Designing a miniprotein binder for an acyl-CoA thioesterase

How can a small helical protein grip a patch that mixes oily side chains, charged groups and exposed backbone? The site on this acyl-CoA thioesterase, from an unclassified Acidobacteriota bacterium, is mostly loops, with two phenylalanines set among arginines and acidic residues. A binder has to cover the nonpolar surface without leaving polar groups buried and unpaired.

The target sequence: MNPVTGEKPMKLPEKTVDVPISIRFRDLDALGHVNNATYFTYLEQARIGFRDHVVPEISGKSEFYSVVAENHLAYKKPIVFEDRIVVRCFLSHVREKSYRFNCIILNPETGEEKARGYSVMVGFNYKTGKVAPLNPAFMEPTRPYTVADE

The starting binder, 91 residues long: SMSLQEKVEKKLKKYFKKNKIKKEDSKETKKFEKLAFKDFYKKGVDEMEDIYDKFTAILQAFVESQRKAGVPKKKRKHLTNILIQALKQLV

Predicted structure:
Amino acid sequence: MNPVTGEKPMKLPEKTVDVPISIRFRDLDALGHVNNATYFTYLEQARIGFRDHVVPEISGKSEFYSVVAENHLAYKKPIVFEDRIVVRCFLSHVREKSYRFNCIILNPETGEEKARGYSVMVGFNYKTGKVAPLNPAFMEPTRPYTVADE
Amino acid sequence: SMSLQEKVEKKLKKYFKKNKIKKEDSKETKKFEKLAFKDFYKKGVDEMEDIYDKFTAILQAFVESQRKAGVPKKKRKHLTNILIQALKQLV
Repeated sequence: MNPVTGEKPMKLPEKTVDVPISIRFRDLDALGHVNNATYFTYLEQARIGFRDHVVPEISGKSEFYSVVAENHLAYKKPIVFEDRIVVRCFLSHVREKSYRFNCIILNPETGEEKARGYSVMVGFNYKTGKVAPLNPAFMEPTRPYTVADE
Repeated sequence: SMSLQEKVEKKLKKYFKKNKIKKEDSKETKKFEKLAFKDFYKKGVDEMEDIYDKFTAILQAFVESQRKAGVPKKKRKHLTNILIQALKQLV
């Protein structure tokens, strides 16, 4: 118990994945900062990296992938070209047809947080083009990376 | 007409002068140019089709050369921003 802040810390699962990001010249605005819209491409890289690390057997098999319905980010600090950053990833709010893919963009050496948020992921049947229940081939191996229900 | 390398070098020199880079910084800049353009050719940047990819490679080489030369982090960020501004003028 921590008496100082009074605020609940963000609930984390047993495991997380850090996906490294390579910053490009194309990512930078006129001030030399990563453009805010570009952060969502880092979230996409993070989803790919997470899947490849946690569930390598489905890598490249798009029929197992969910689709992004929503993205949410709070921007804390600008990212510059020299920054070393990762996206720290974990899952939460798992439902029959959706889950949240949570992201913290940070410098892994200093702990400095640049942004945090989540994507709402929705199960999808690529043959029918319709929303479908989440695929167990993805959801079962990712359980240790998922925030436990309270 | 000037090559991309020549255009980048010209813009970089102009931006260093505009930003009042000290004499000792010009030694570090000359050292950077030697190191960065050596790596430039080794990485096949000339064969890249996308100018933005070329500029990413140039920035990566610049940052690495300044780190290897022992340039302090605050100065590296300043010099890198000058290079970014120069490259923005070429697109």

Nothing here is measured: the structures are computed, and every effect on binding is a judgment drawn from how a predictive model rates the interface. Each mutant is compared with the template, the best design up to that point.

1. What happens when binder Leu59 goes to Phe? The mutant is a poorer predicted binder, so Leu stays. Leu59, in helix 3, rests against the target's Phe25 and Phe81. A third ring might seem to suit them, but the mutant cannot be placed reliably on the target, perhaps because there is too little room.

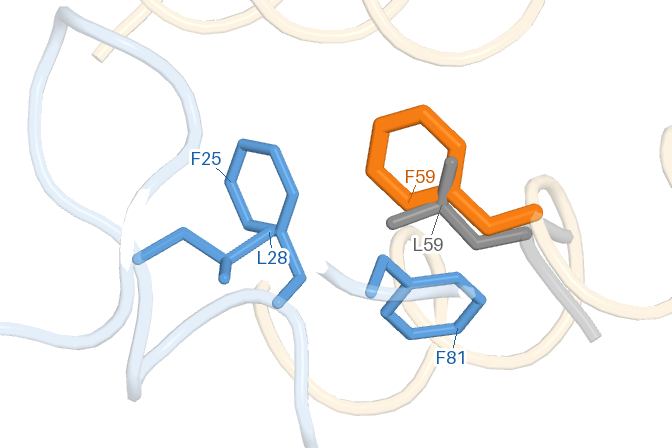
Binder Leu59 to Phe near target Phe25, Leu28 and Phe81, with the old side chain gray, the new one orange and target residues blue. Only one of the repeated predictions is pictured each time, with dashes for its possible hydrogen bonds; some don't hold up in repeat predictions, and the text doesn't count them.

2. How does Thr56 to Ile fare? It is predicted to bind much more weakly and is dropped. Thr56, also in helix 3, lies against target Arg24 and hydrogen-bonds to the backbone of Phe25. Ile keeps the branched shape but lacks the hydroxyl, which may explain why no dependable binding position emerges.

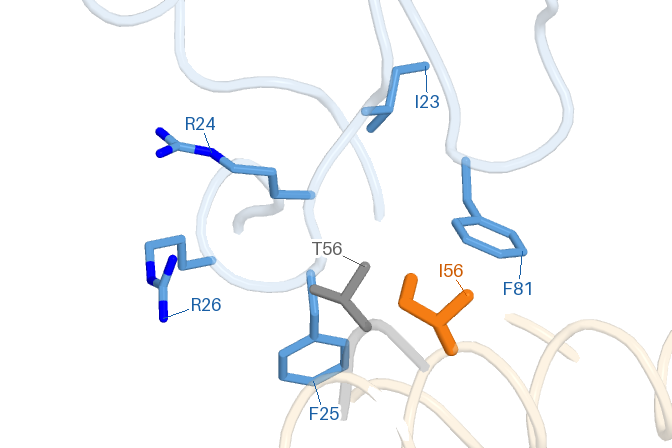
Thr56 to Ile beside target residues Ile23 through Arg26 and Phe81.

3. What comes of changing Gln85 to Met? This mutant is a better predicted binder and becomes the template. Gln85, in helix 4, hydrogen-bonds to the backbone of target Ala30, whereas Met makes no lasting contact. That bond appears dispensable, but the contacts do not explain the gain.

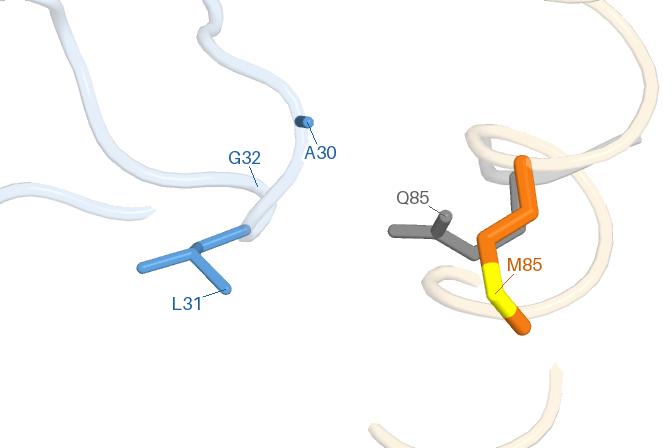
Gln85 to Met with target Ala30, Leu31 and Gly32.

4. What does Thr80 to His do? Predicted binding weakens, and Thr is retained. In the current template this helix 4 residue only grazes target Glu82, and His does the same. The larger ring buys no new interaction, though why it costs anything is unclear.

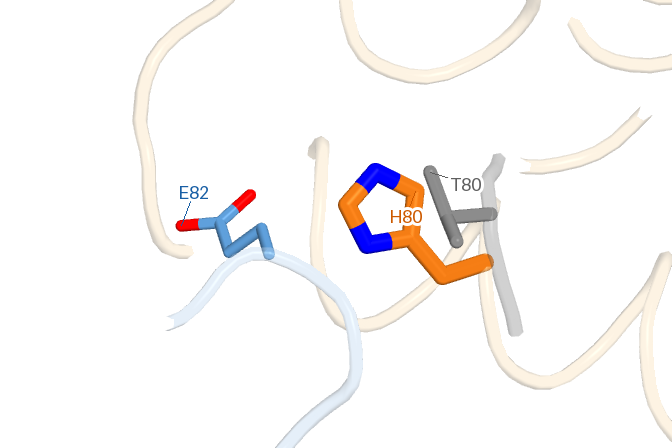
Thr80 to His next to target Glu82.

5. And Arg76 to Ser? The result is a poorer predicted binder, which is set aside. Both side chains make only marginal contact with target Glu82 from helix 4. Removing a positive charge near that carboxylate plausibly sacrifices some attraction, even without a steady salt bridge.

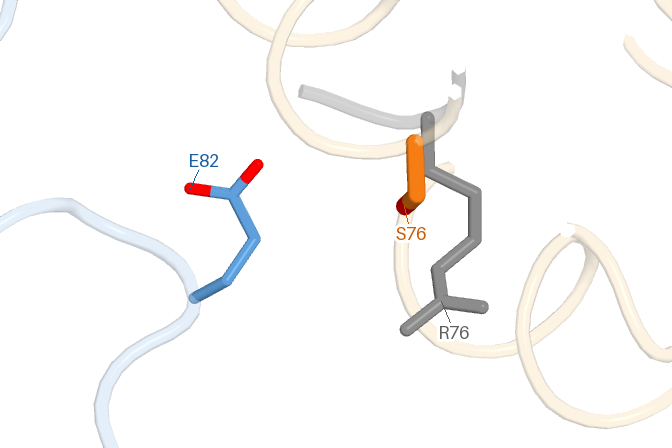
Arg76 to Ser next to target Glu82.

6. What is the effect of Thr56 to Arg? The mutant is predicted to bind far more weakly, so Thr remains. Arg hydrogen-bonds to the backbone of target Ile23 and leans on Phe81, giving up the contact with Arg24 and the bond to Phe25. A long polar side chain finds other partners, but they do not appear to replace the originals.

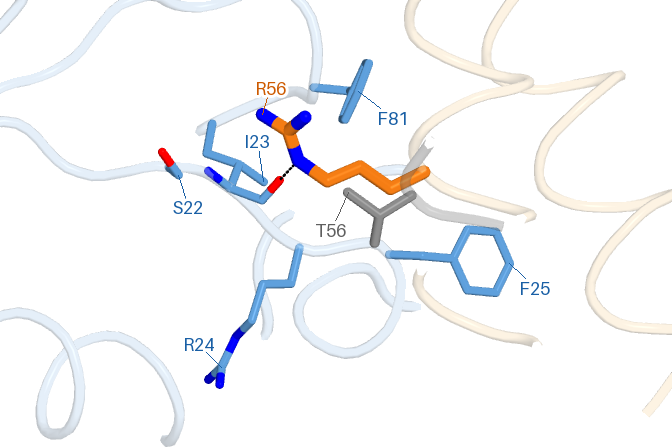
Thr56 to Arg among target Ser22 through Phe25 and Phe81.

7. What about Thr56 to Leu? It is a much poorer predicted binder and is discarded, with its placement on the target uncertain. Leu branches farther from the backbone than Ile does, yet it is equally unable to hydrogen-bond to target Phe25. A different nonpolar shape does not seem to help.

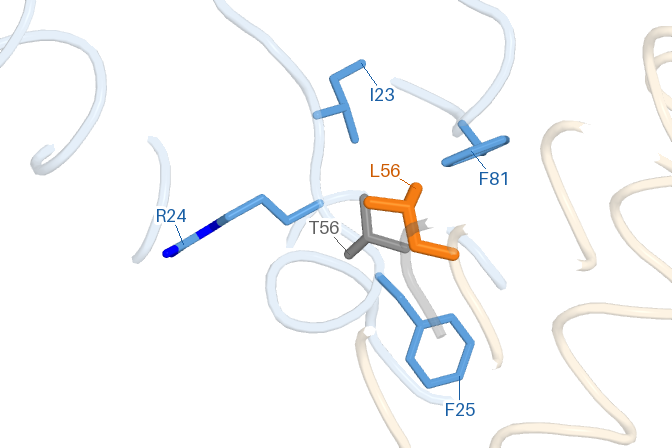
Thr56 to Leu with target Ile23, Arg24, Phe25 and Phe81.

8. How does the binder respond to Leu59 to Gly? It is predicted to bind far more tightly, and this mutant is the new template. Where Leu presses on target Phe25 and Phe81, Gly just brushes Phe81. Contacts appear elsewhere: binder Arg67 forms a salt bridge with Glu82, Arg76 settles against Glu82, and Lys77 meets Val80. Together with the Phe mutant, this suggests that bulk at position 59 keeps the helices from seating well.

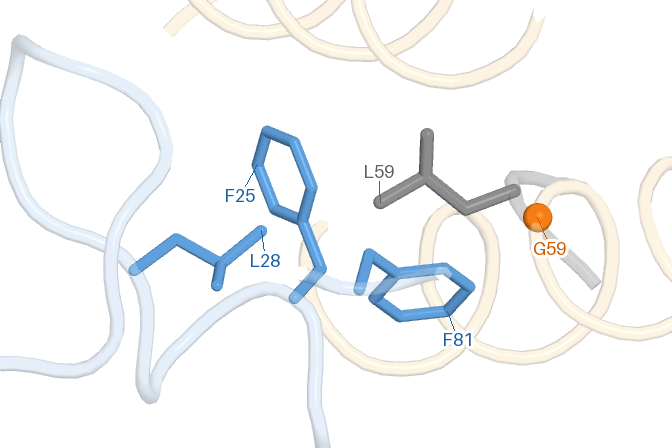
Leu59 to Gly near target Phe25, Leu28 and Phe81.

9. On this template, what does Thr56 to Val do? Predicted binding falls sharply, no reliable arrangement of the complex is found, and Thr stays. Val is almost the same size and shape as Thr, with a methyl in place of the hydroxyl. This is the clearest sign that the hydrogen bond to the target's Phe25 backbone is what all four replacements lack.

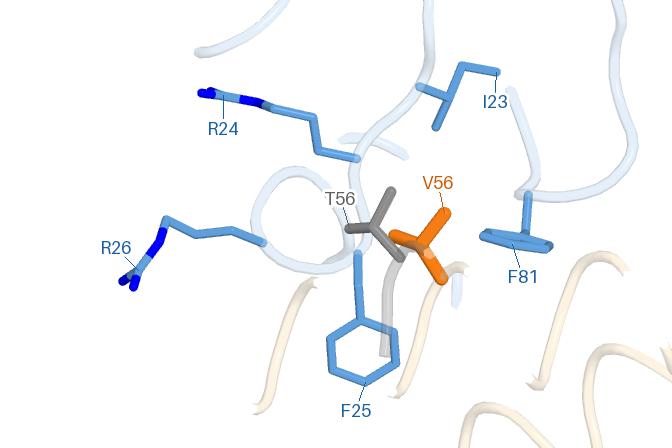
Thr56 to Val beside target Ile23 through Arg26 and Phe81.

10. Where does Met85 to Leu lead? Predicted binding is about the same, and Met is kept. Met by now skims target Ala30, Leu31 and Gly32, while Leu sits more firmly on Leu31. Meanwhile binder Lys88 loses its contact with Ala30 and its hydrogen bond to the Asp29 backbone, so the changes may cancel.

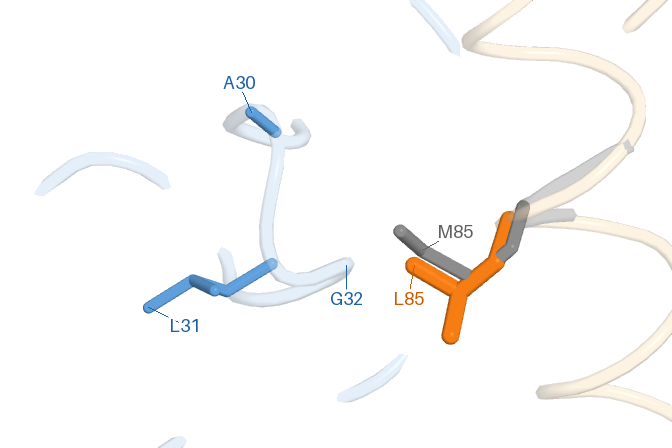
Met85 to Leu with target Ala30, Leu31 and Gly32.

11. What follows from Leu87 to Ser? The mutant is a far poorer predicted binder and is not carried forward. Leu87, in helix 4, covers part of target Phe25, and with Ser the binder has no well-defined position. A small polar side chain probably leaves that ring poorly covered, and it may also loosen the binder's own packing.

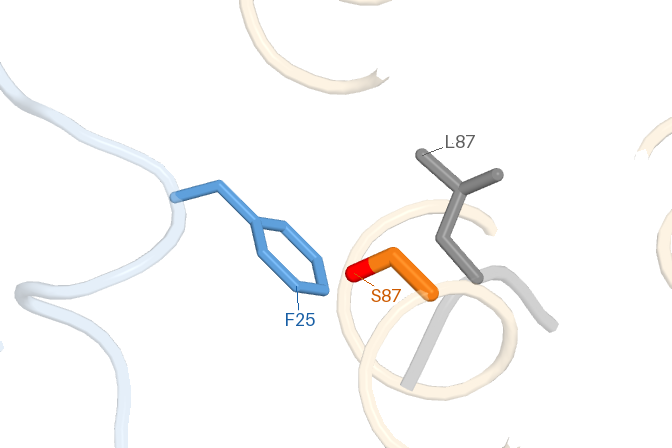
Leu87 to Ser at target Phe25, with the mutant overlaid on the template's pose.

12. How does Lys73 to Gln turn out? It is predicted to bind more tightly and takes over as the template. Lys73, in helix 4, has only glancing contact with target Glu82, Asn107 and Thr110. Gln hydrogen-bonds to Glu82 and nestles against it and Thr110, so a well-placed neutral amide seems to be worth more than a loosely held charge. Binder Lys77 also loses its contact with Glu82 and its salt bridge with Asp83, but escapes the nearby positive charge of target Lys114.

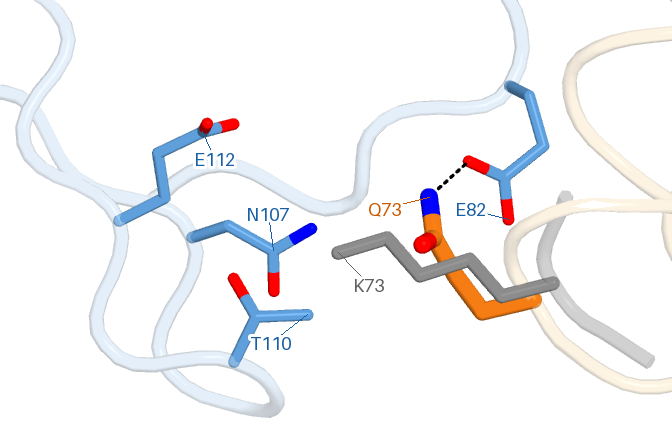
Lys73 to Gln with target Glu82, Asn107, Thr110 and Glu112.

13. What happens with Lys88 to Arg? This is a poorer predicted binder, so Lys stays. From helix 4, both residues hydrogen-bond to the backbone of target Leu28 and Asp29. Lys also lays its chain against Phe25, whereas Arg rests on Ala30, and binder Val91 loses touch with Phe25 too. With the charge and those bonds preserved, reduced coverage of the ring is the likely cost.

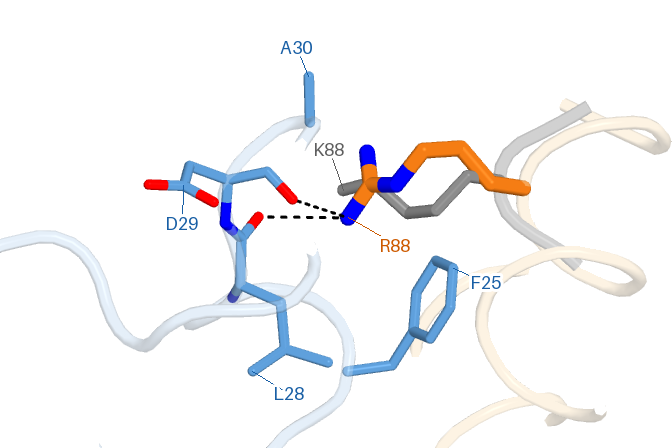
Lys88 to Arg with target Phe25, Leu28, Asp29 and Ala30.

14. What does Asp39 to Ala do? The prediction is essentially unchanged, and so is the template. Position 39 is in helix 2, where neither side chain keeps contact with the target. Elsewhere, binder Lys77 gains contact with target Glu82 and Arg67 loses its salt bridge to it, with no evident net effect.

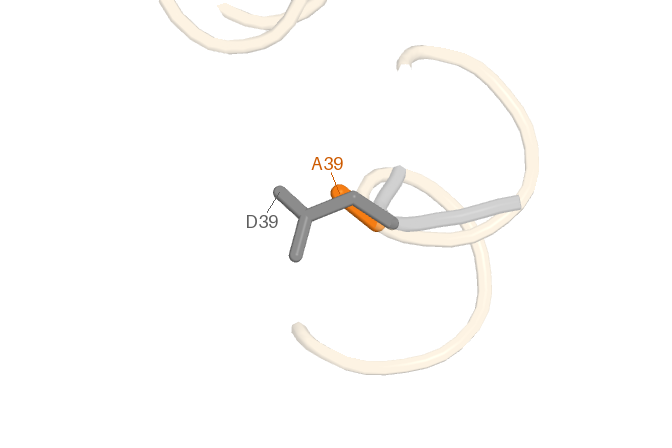
Asp39 to Ala, with no target residue close enough to be drawn.

15. How does Glu64 to Ala compare? It is a comparable predicted binder, and Glu is retained. Glu64, in helix 3, only just reaches target Arg84, and Ala makes no steady contact. The salt bridge from binder Arg67 to target Glu82 disappears again, suggesting that neither interaction contributes much alone.

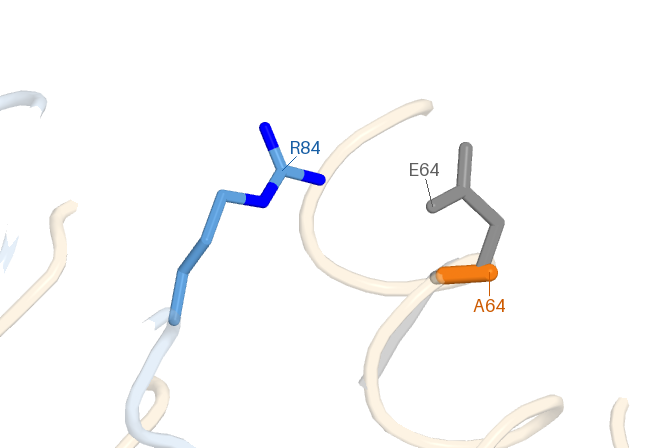
Glu64 to Ala near target Arg84.

The best design overall carries Gln85 to Met, Leu59 to Gly and Lys73 to Gln. It is a far better predicted binder than the starting design, and its interface is modelled with confidence.

Its sequence: SMSLQEKVEKKLKKYFKKNKIKKEDSKETKKFEKLAFKDFYKKGVDEMEDIYDKFTAIGQAFVESQRKAGVPQKKRKHLTNILIMALKQLV

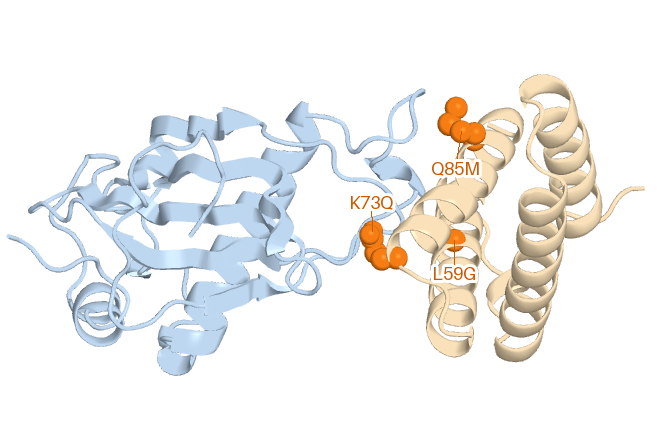
The whole final complex, with the target pale blue, the binder pale orange and the side chains that differ from the start shown as orange spheres.

What, then, does this target want from a binder? The predictions favor close coverage of target Phe25, supplied by binder Tyr52, Phe55, Ile84, Leu87, Val91 and the chain of Lys88. Of these, the mutants support a sizeable nonpolar residue at 87 and Lys over Arg at 88. They also favor Thr at 56, whose hydroxyl can pair with the Phe25 backbone, and Gly at 59, which seems to leave room beside Phe81.

Around target Glu82, the predictions favor a neutral hydrogen-bonding Gln at 73, a positive Arg at 76 and a compact Thr at 80. Binder Asp50 pairs with target Arg26 in both the starting and final designs, though its contribution is untested. Position 85 does about equally well with Met or Leu, and positions 39 and 64 tolerate Ala. The changes to avoid are those that remove the hydroxyl at 56, add bulk at 59 or 80, strip the charge from 76, or uncover the ring of Phe25.